# Substitutions in a minibinder against a Pedomonas 3'-5' exonuclease

The target was a 3'-5' exonuclease from Pedomonas, and the sequence used may represent a single domain of the protein.

Target sequence: MSVRILAIDFETADNGTDSACAVGLALIQNGKITEQSHYLIRPPRQKILYSDIHGIFWEDVADQPSFGELWPELEPTFKQADFFAAHSARFDRSILYGSCAAYGIFAPNKPWLCTVKLARAAWNIFPTKLPNVCEHFDIPLRHHDAMSDARACAEITLRAWHEGRDLSAGIMGSVKYAVSRV

The binder was a 68-residue miniprotein that began as: DILERYGMTEEEAIAALRGKQIFEAFENGEGEQYAQEPNAPAYVIRYREHIMDLPDDPELLAAVEALV

Modelled complex:
Amino acid sequence: MSVRILAIDFETADNGTDSACAVGLALIQNGKITEQSHYLIRPPRQKILYSDIHGIFWEDVADQPSFGELWPELEPTFKQADFFAAHSARFDRSILYGSCAAYGIFAPNKPWLCTVKLARAAWNIFPTKLPNVCEHFDIPLRHHDAMSDARACAEITLRAWHEGRDLSAGIMGSVKYAVSRV
Amino acid sequence: DILERYGMTEEEAIAALRGKQIFEAFENGEGEQYAQEPNAPAYVIRYREHIMDLPDDPELLAAVEALV
């Protein structure tokens, strides 16, 4: 596989699309995961609503870079990718675009592979939450840990690739687009 | 039947539909109307956990909308 697919998982502090407080990354190239990284991010508002889910509290992120300060470190990896992948990718796409917009950054315009859609199309797995798919394949998971979640998403993608499955079945936005209503 | 396939109850589906509305409001810069809503986080959690795919699965969305 010469294509580069970046698996992304955001954890968020609140319901704002600019509220990322962690990001996990796993880069697929040459048929394998070649890079993994994890970053804590200082969200724009101090009140964190979801600590009981992801274990991140304000004291963990208060001294971390904001998304805008972090972006120069992230940008080469995001721009080199041919596709982004995420489990329930609409969520992570919204967080990337919302975070970039908050800091005046033009978000990389790449197609998104949803591993929920891929798992349904390739293996008919229902329900399709990340733990369900990981249990199906015995993939180790620390759910709501951004690194673990991103790597699991990458492993699901790689499994489909190695089995010769059609990855395009997971691409968001479908082949058919709404036409003008004239 | 489609709710069972997605692993949710009718109550969870209704909460998730409300969560979808809230999530979309934040996407559109209209989230301030929910800033003081005490149940908004719980609704968004249901959307994120169960039916984040509502825009992409018309059969699921239709079934959930029929509950309200």

The site on the target combined loops around N15, Y50 and F126 with a helix carrying R90, F91 and S94. It offered aromatic surfaces for packing alongside positive charges, including R120 and K129. None of the binders described here was made or assayed, so every structure and binding effect is a prediction.

Each mutant was built on the running best, initially the starting design, and a substitution was carried forward only if it improved predicted binding.

## M to R at position 52

In the binder's third helix, M52 rested against target S88 and F91. When arginine replaced it, binding was predicted to weaken. The mutant could not be placed reliably on the target, so its contacts were unknown. A charged group probably suited the aromatic surface of F91 less well than a flexible, nonpolar methionine did.

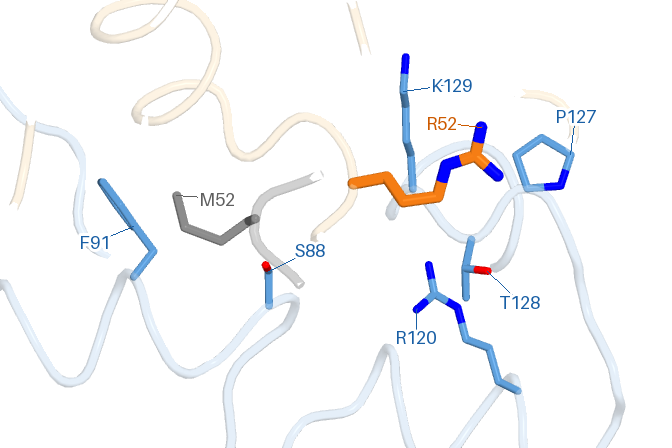
M (gray) to R (orange) at position 52, overlaid on the earlier pose, with target residues including S88, F91 and R120 in blue. These views use one predicted model apiece and draw its polar contacts as dashes; a bond that most other predictions lack is treated as absent in the text.

## E to R at position 49

Binder E49, in the same helix, lay against target K129. Relative to the running best, arginine here made a poorer binder in the prediction. No dependable pose emerged, but turning a negative charge into a positive one beside a lysine plausibly caused repulsion.

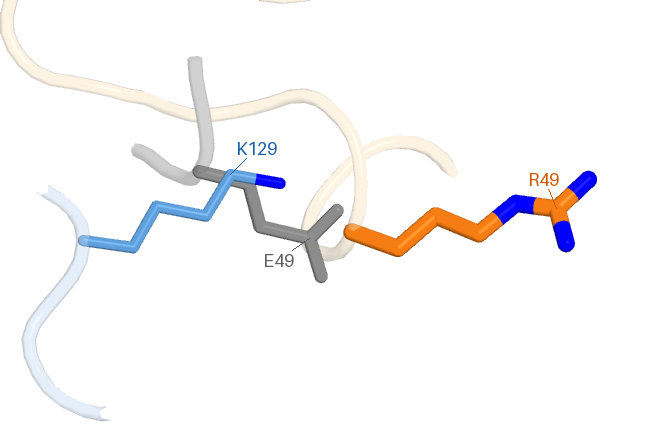
E to R at position 49, overlaid on the earlier pose, with target K129.

## E to L at position 49

The same glutamate beside target K129 was next changed to leucine. This substitution lowered the predicted affinity, and the binding geometry was again uncertain. Since both a positive and a neutral replacement fared worse, the negative charge itself may have been useful, even though E49 had shown no salt bridge.

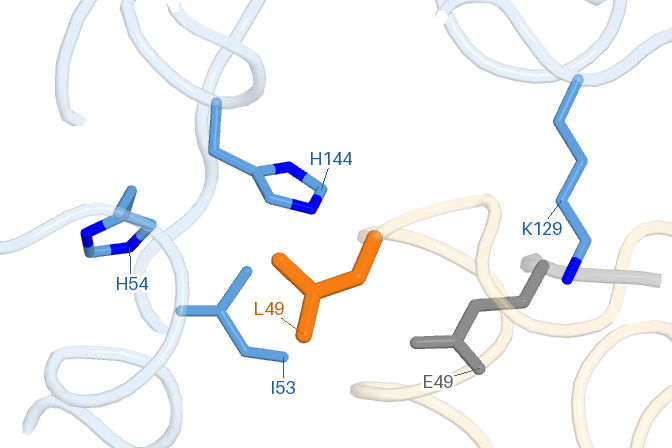
E to L at position 49, overlaid on the earlier pose, with target I53, H54, K129 and H144.

## E to L at position 27

In the binder's second helix, E27 formed a salt bridge with target R90 and both hydrogen-bonded to and packed against target S94. Carrying leucine, the binder was expected to bind worse than the running best. Its placement was unresolved, but leucine's side chain can neither pair with a charge nor accept a hydrogen bond, which likely explained the loss.

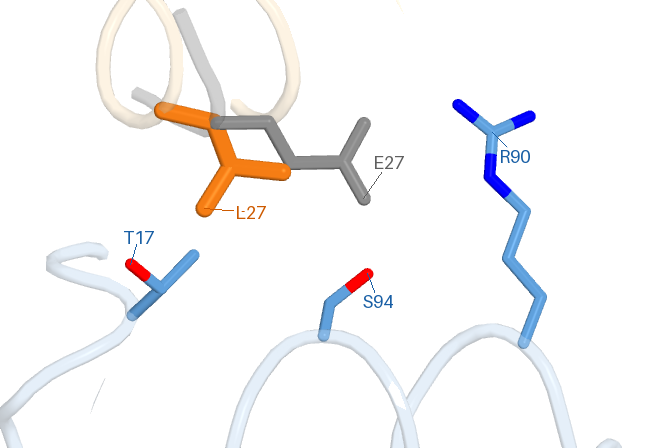
E to L at position 27, overlaid on the earlier pose, with target T17, R90 and S94.

## P to H at position 55

Binder P55, in the third helix, only grazed target R90. The computed affinity with histidine was an improvement, and this mutant became the running best.

H55 hydrogen-bonded to R90 and packed against it, and the binder shifted. Its I22, F23 and A35 gained contact with target N15, R90 and R45, respectively, while its E24 lost a salt bridge to R90. The gain may have come from the new contacts or from removing proline, which lacks the backbone NH that helps hold a helix together.

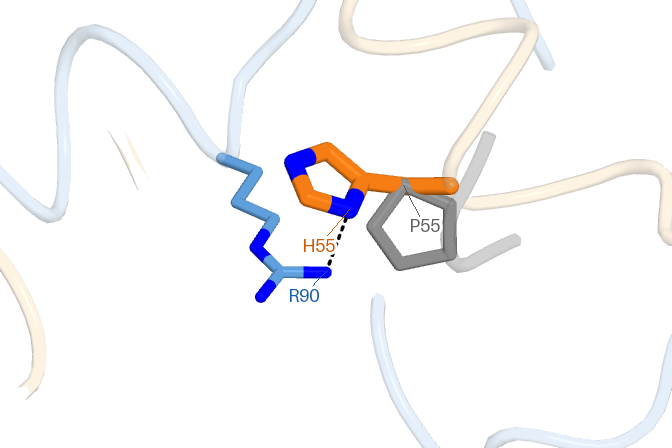
P to H at position 55, with target R90.

## G to T at position 7

G7, in a binder loop, brushed target P127 and K129. With threonine in place, the modelled binder appeared to match the running best, so glycine stayed. T7 only skimmed P127, and elsewhere binder Q36 lost its hydrogen bond to the target K47 backbone and binder A42 its packing against target Y50. Position 7 seemed too peripheral to contribute much.

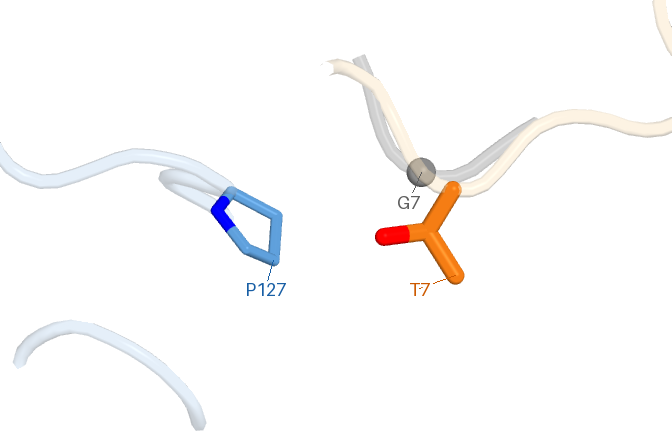
G to T at position 7, with target P127.

## E to W at position 27

Binder E27 still held its salt bridge to target R90 and hydrogen bond to target S94. When tryptophan was introduced, binding was predicted to weaken sharply. There was no trustworthy pose to inspect. Like leucine, tryptophan removed the carboxylate, and its bulk may have added a further penalty.

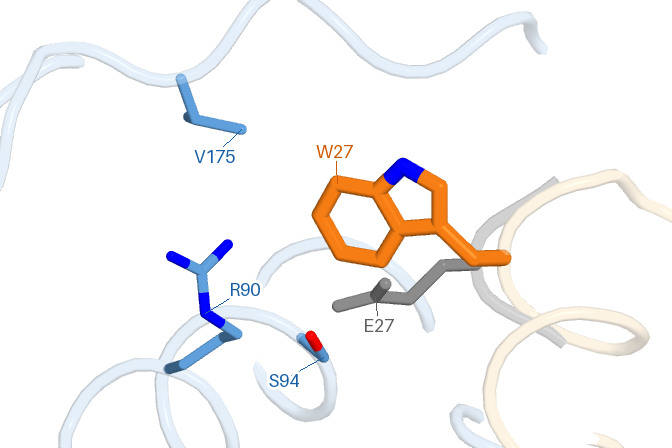
E to W at position 27, with target R90, S94 and V175.

## D to N at position 56

D56, in the binder's third helix, made a salt bridge with target K117. Relative to the running best, the asparagine mutant was computed to be a poorer binder. N56 kept no consistent contact with the target. Because the two side chains are nearly the same size, the lost charge was the likely cause.

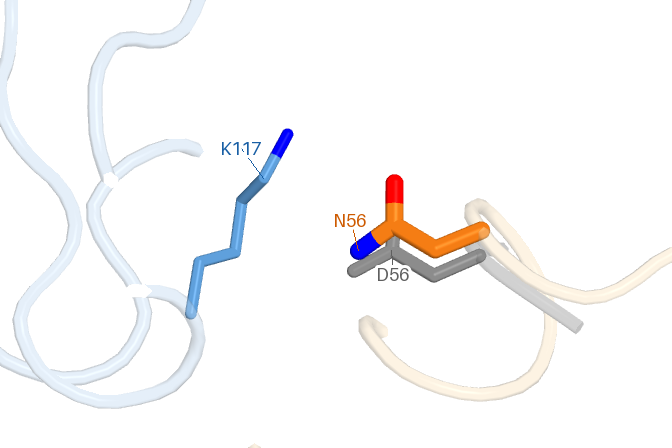
D to N at position 56, with target K117.

## F to L at position 23

Binder F23, in the second helix, packed against target R90, F91 and S94. Leucine left the predicted affinity about where it was and was not kept. L23 made only glancing contact with target T17, R90 and S94.

Other contacts were traded. Binder R48 gained a backbone hydrogen bond to target S88 but lost its salt bridge to D92, and binder M52 moved from S88 to target C114 and V116. Such gains may have offset the losses.

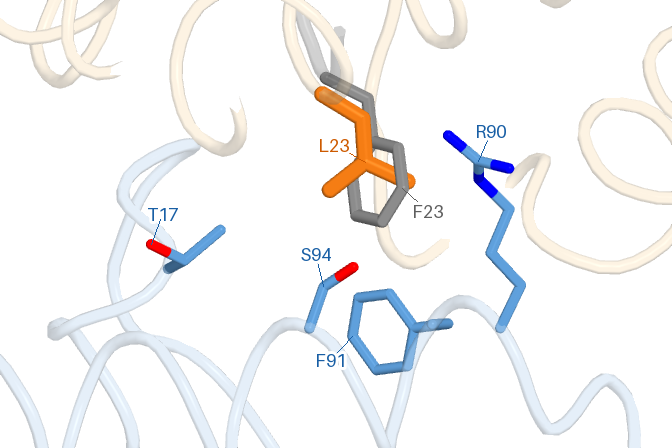
F to L at position 23, with target T17, R90, F91 and S94.

## I to G at position 45

I45, in the loop before the binder's third helix, leaned on target T12, Y50 and I53. Carrying glycine, the binder was predicted to bind far better, and it became the running best, with H55 retained.

The G45 backbone hydrogen-bonded to target Y50. Binder P41 gained a backbone hydrogen bond to target N15, and binder A42 and F23 reached target L49 and T17, although F23 left target R90 and binder V44 left target F91. Removing a branched side chain probably let the loop settle into a shape better suited to backbone bonding. A side chain can touch the target and still hinder the fit.

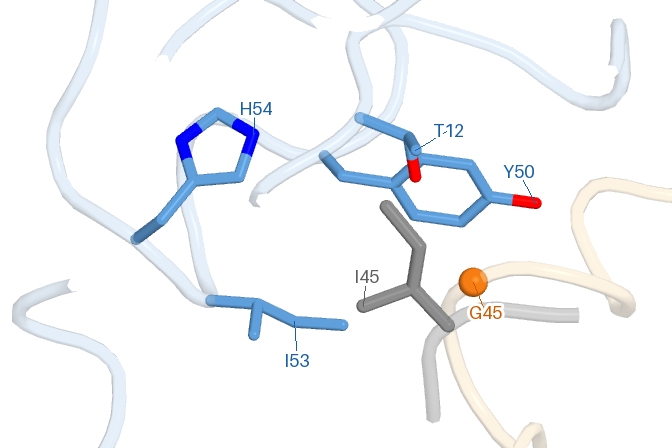
I to G at position 45, with target T12, Y50, I53 and H54.

## F to Y at position 26

Binder F26, in the second helix, covered target N15 and G16. With tyrosine in place, predicted binding roughly equalled that of the running best, so phenylalanine remained. Y26 covered the same residues, suggesting that the ring mattered and the hydroxyl added little. Elsewhere, binder E49 gained a hydrogen bond to the target L130 backbone, while binder A35 lost contact with target R45.

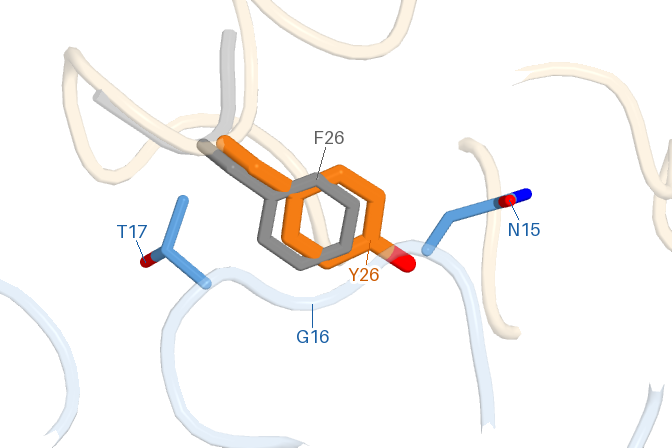
F to Y at position 26, with target N15, G16 and T17.

## A to G at position 42

The binder's loop residue A42 nestled against target L49 and Y50, with its backbone hydrogen-bonded to Y50. When it became glycine, binding was expected to weaken. G42 scarcely reached target N15 and Y50, and binder P41 lost its backbone bond to N15. Unlike the side chain removed at position 45, this methyl group apparently provided useful packing and steadied the loop.

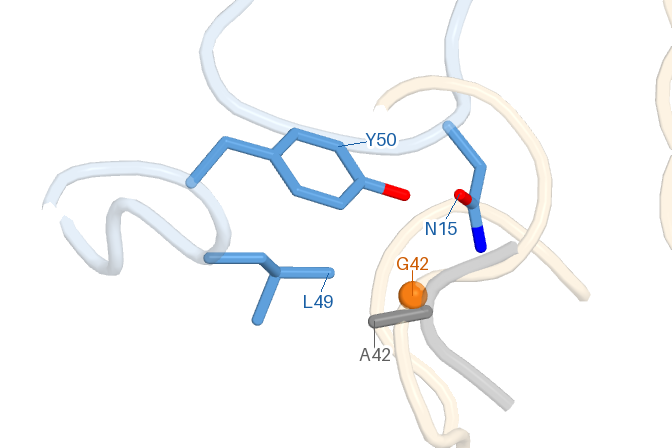
A to G at position 42, with target N15, L49 and Y50.

## Q to N at position 36

Binder Q36, also in a loop, hydrogen-bonded to target D14 and the K47 backbone while packing against K47. Relative to the running best, asparagine made a far poorer binder in the prediction.

N36 had no lasting target contact, and the pose moved. Binder P41 picked up contacts with target L49 and Y50, but the losses included the salt bridge from binder E27 to target R90. Shorter by one methylene, asparagine probably could not bring its amide within reach of the same partners.

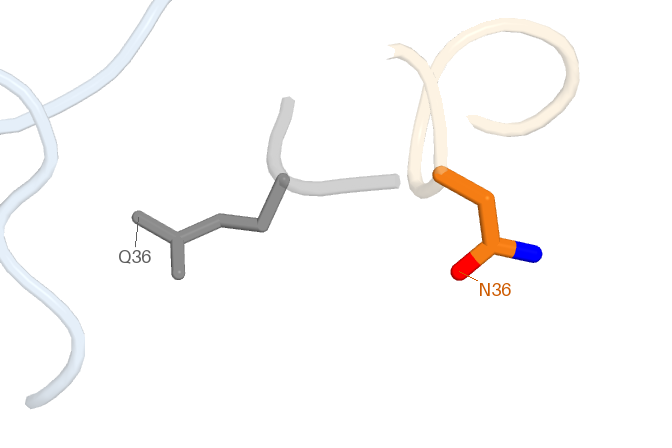
Q to N at position 36, with the old binder overlaid on the new pose.

## N to K at position 39

The binder's loop residue N39 had no stable contact with the target. Lysine improved the predicted affinity and joined H55 and G45 in the running best. K39 had no stable contact either, so the contacts did not explain the gain.

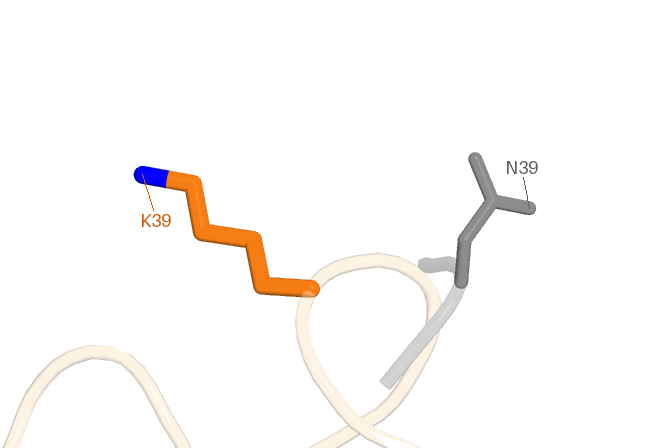
N to K at position 39, with the old binder overlaid on the new pose.

## F to W at position 26

Binder F26 now lay across target N15, G16 and T17. Carrying tryptophan, the binder was computed to bind worse than the running best. W26 kept N15 and G16 but not T17. Binder A35 lost its backbone bond to N15 and its packing against target R45, and binder Q36 lost its bond to target D14. Since tyrosine had been tolerated, the larger double ring probably disturbed the neighbouring binder loop.

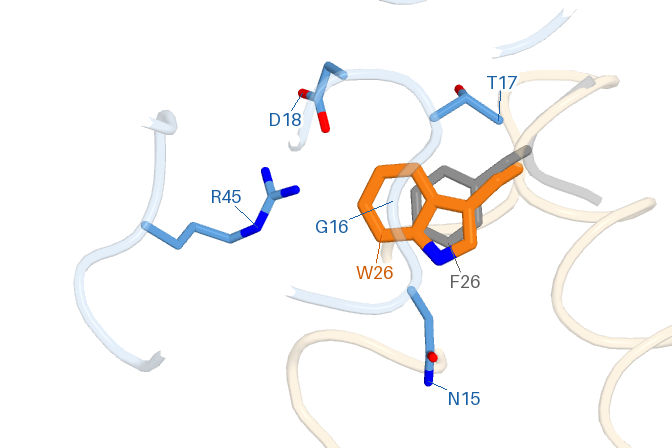
F to W at position 26, with target N15, G16, T17, D18 and R45.

## V to I at position 44

The binder's loop residue V44 packed against target N15, and its backbone hydrogen-bonded to N15 and Y50. The modelled affinity with isoleucine showed a steep decline from the running best. I44 reached target F91 and kept the other contacts except the hydrogen bond to N15. Binder I22, F23 and E27 lost packing against target N15, T17 and S94, respectively. The extra carbon may have wedged a closely fitted interface apart.

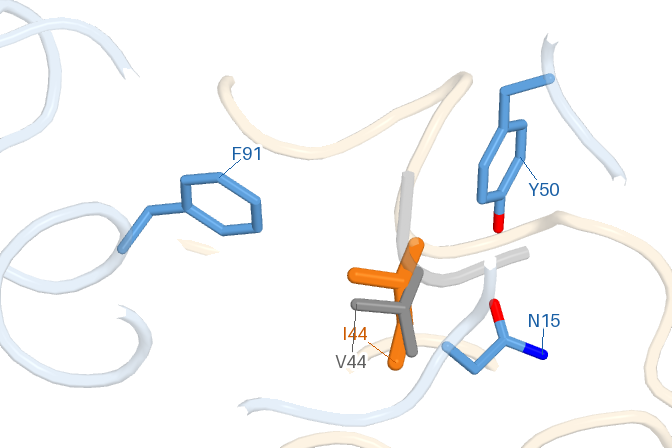
V to I at position 44, with target N15, Y50 and F91.

## The final design and what the target wants

The overall best design carried P to H at position 55, I to G at position 45 and N to K at position 39. It was predicted to bind far better than the starting design, with a confidently modelled interface.

Final sequence: DILERYGMTEEEAIAALRGKQIFEAFENGEGEQYAQEPKAPAYVGRYREHIMDLHDDPELLAAVEALV

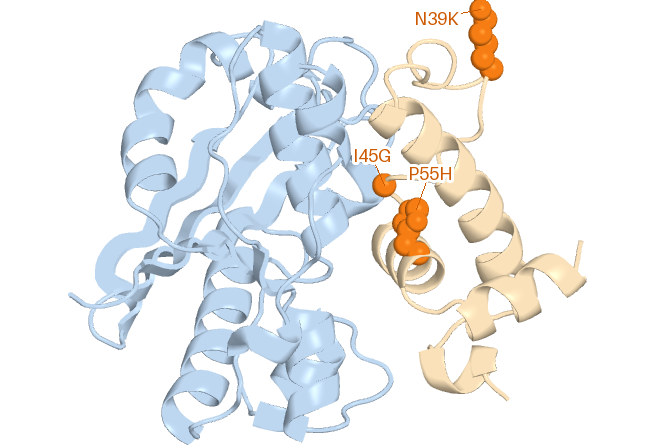
The final complex, with the target pale blue, the binder pale orange and the side chains that differ from the start as orange spheres.

The predictions favored a binder loop fitted closely enough for its backbone to hydrogen-bond with target N15 and Y50. That meant glycine at 45, alanine at 42, valine at 44 and the full reach of glutamine at 36. Lysine at 39 helped for reasons that remained unclear.

On the binder's helices, they favored acidic residues at 27, 49 and 56, facing target R90, K129 and K117. Methionine suited position 52 against target F91, and histidine suited 55 against R90. Position 26 accepted phenylalanine or tyrosine, and 23 accepted phenylalanine or leucine. Other final contacts were never probed by substitution, including binder R5 and Y6 against target F126 and the salt bridges from binder R46, R48 and D53.

The predictions argued against removing or reversing the charges at 27, 49 and 56, placing arginine at 52, shortening 36 or 42, and adding bulk with tryptophan at 26 or isoleucine at 44 or 45.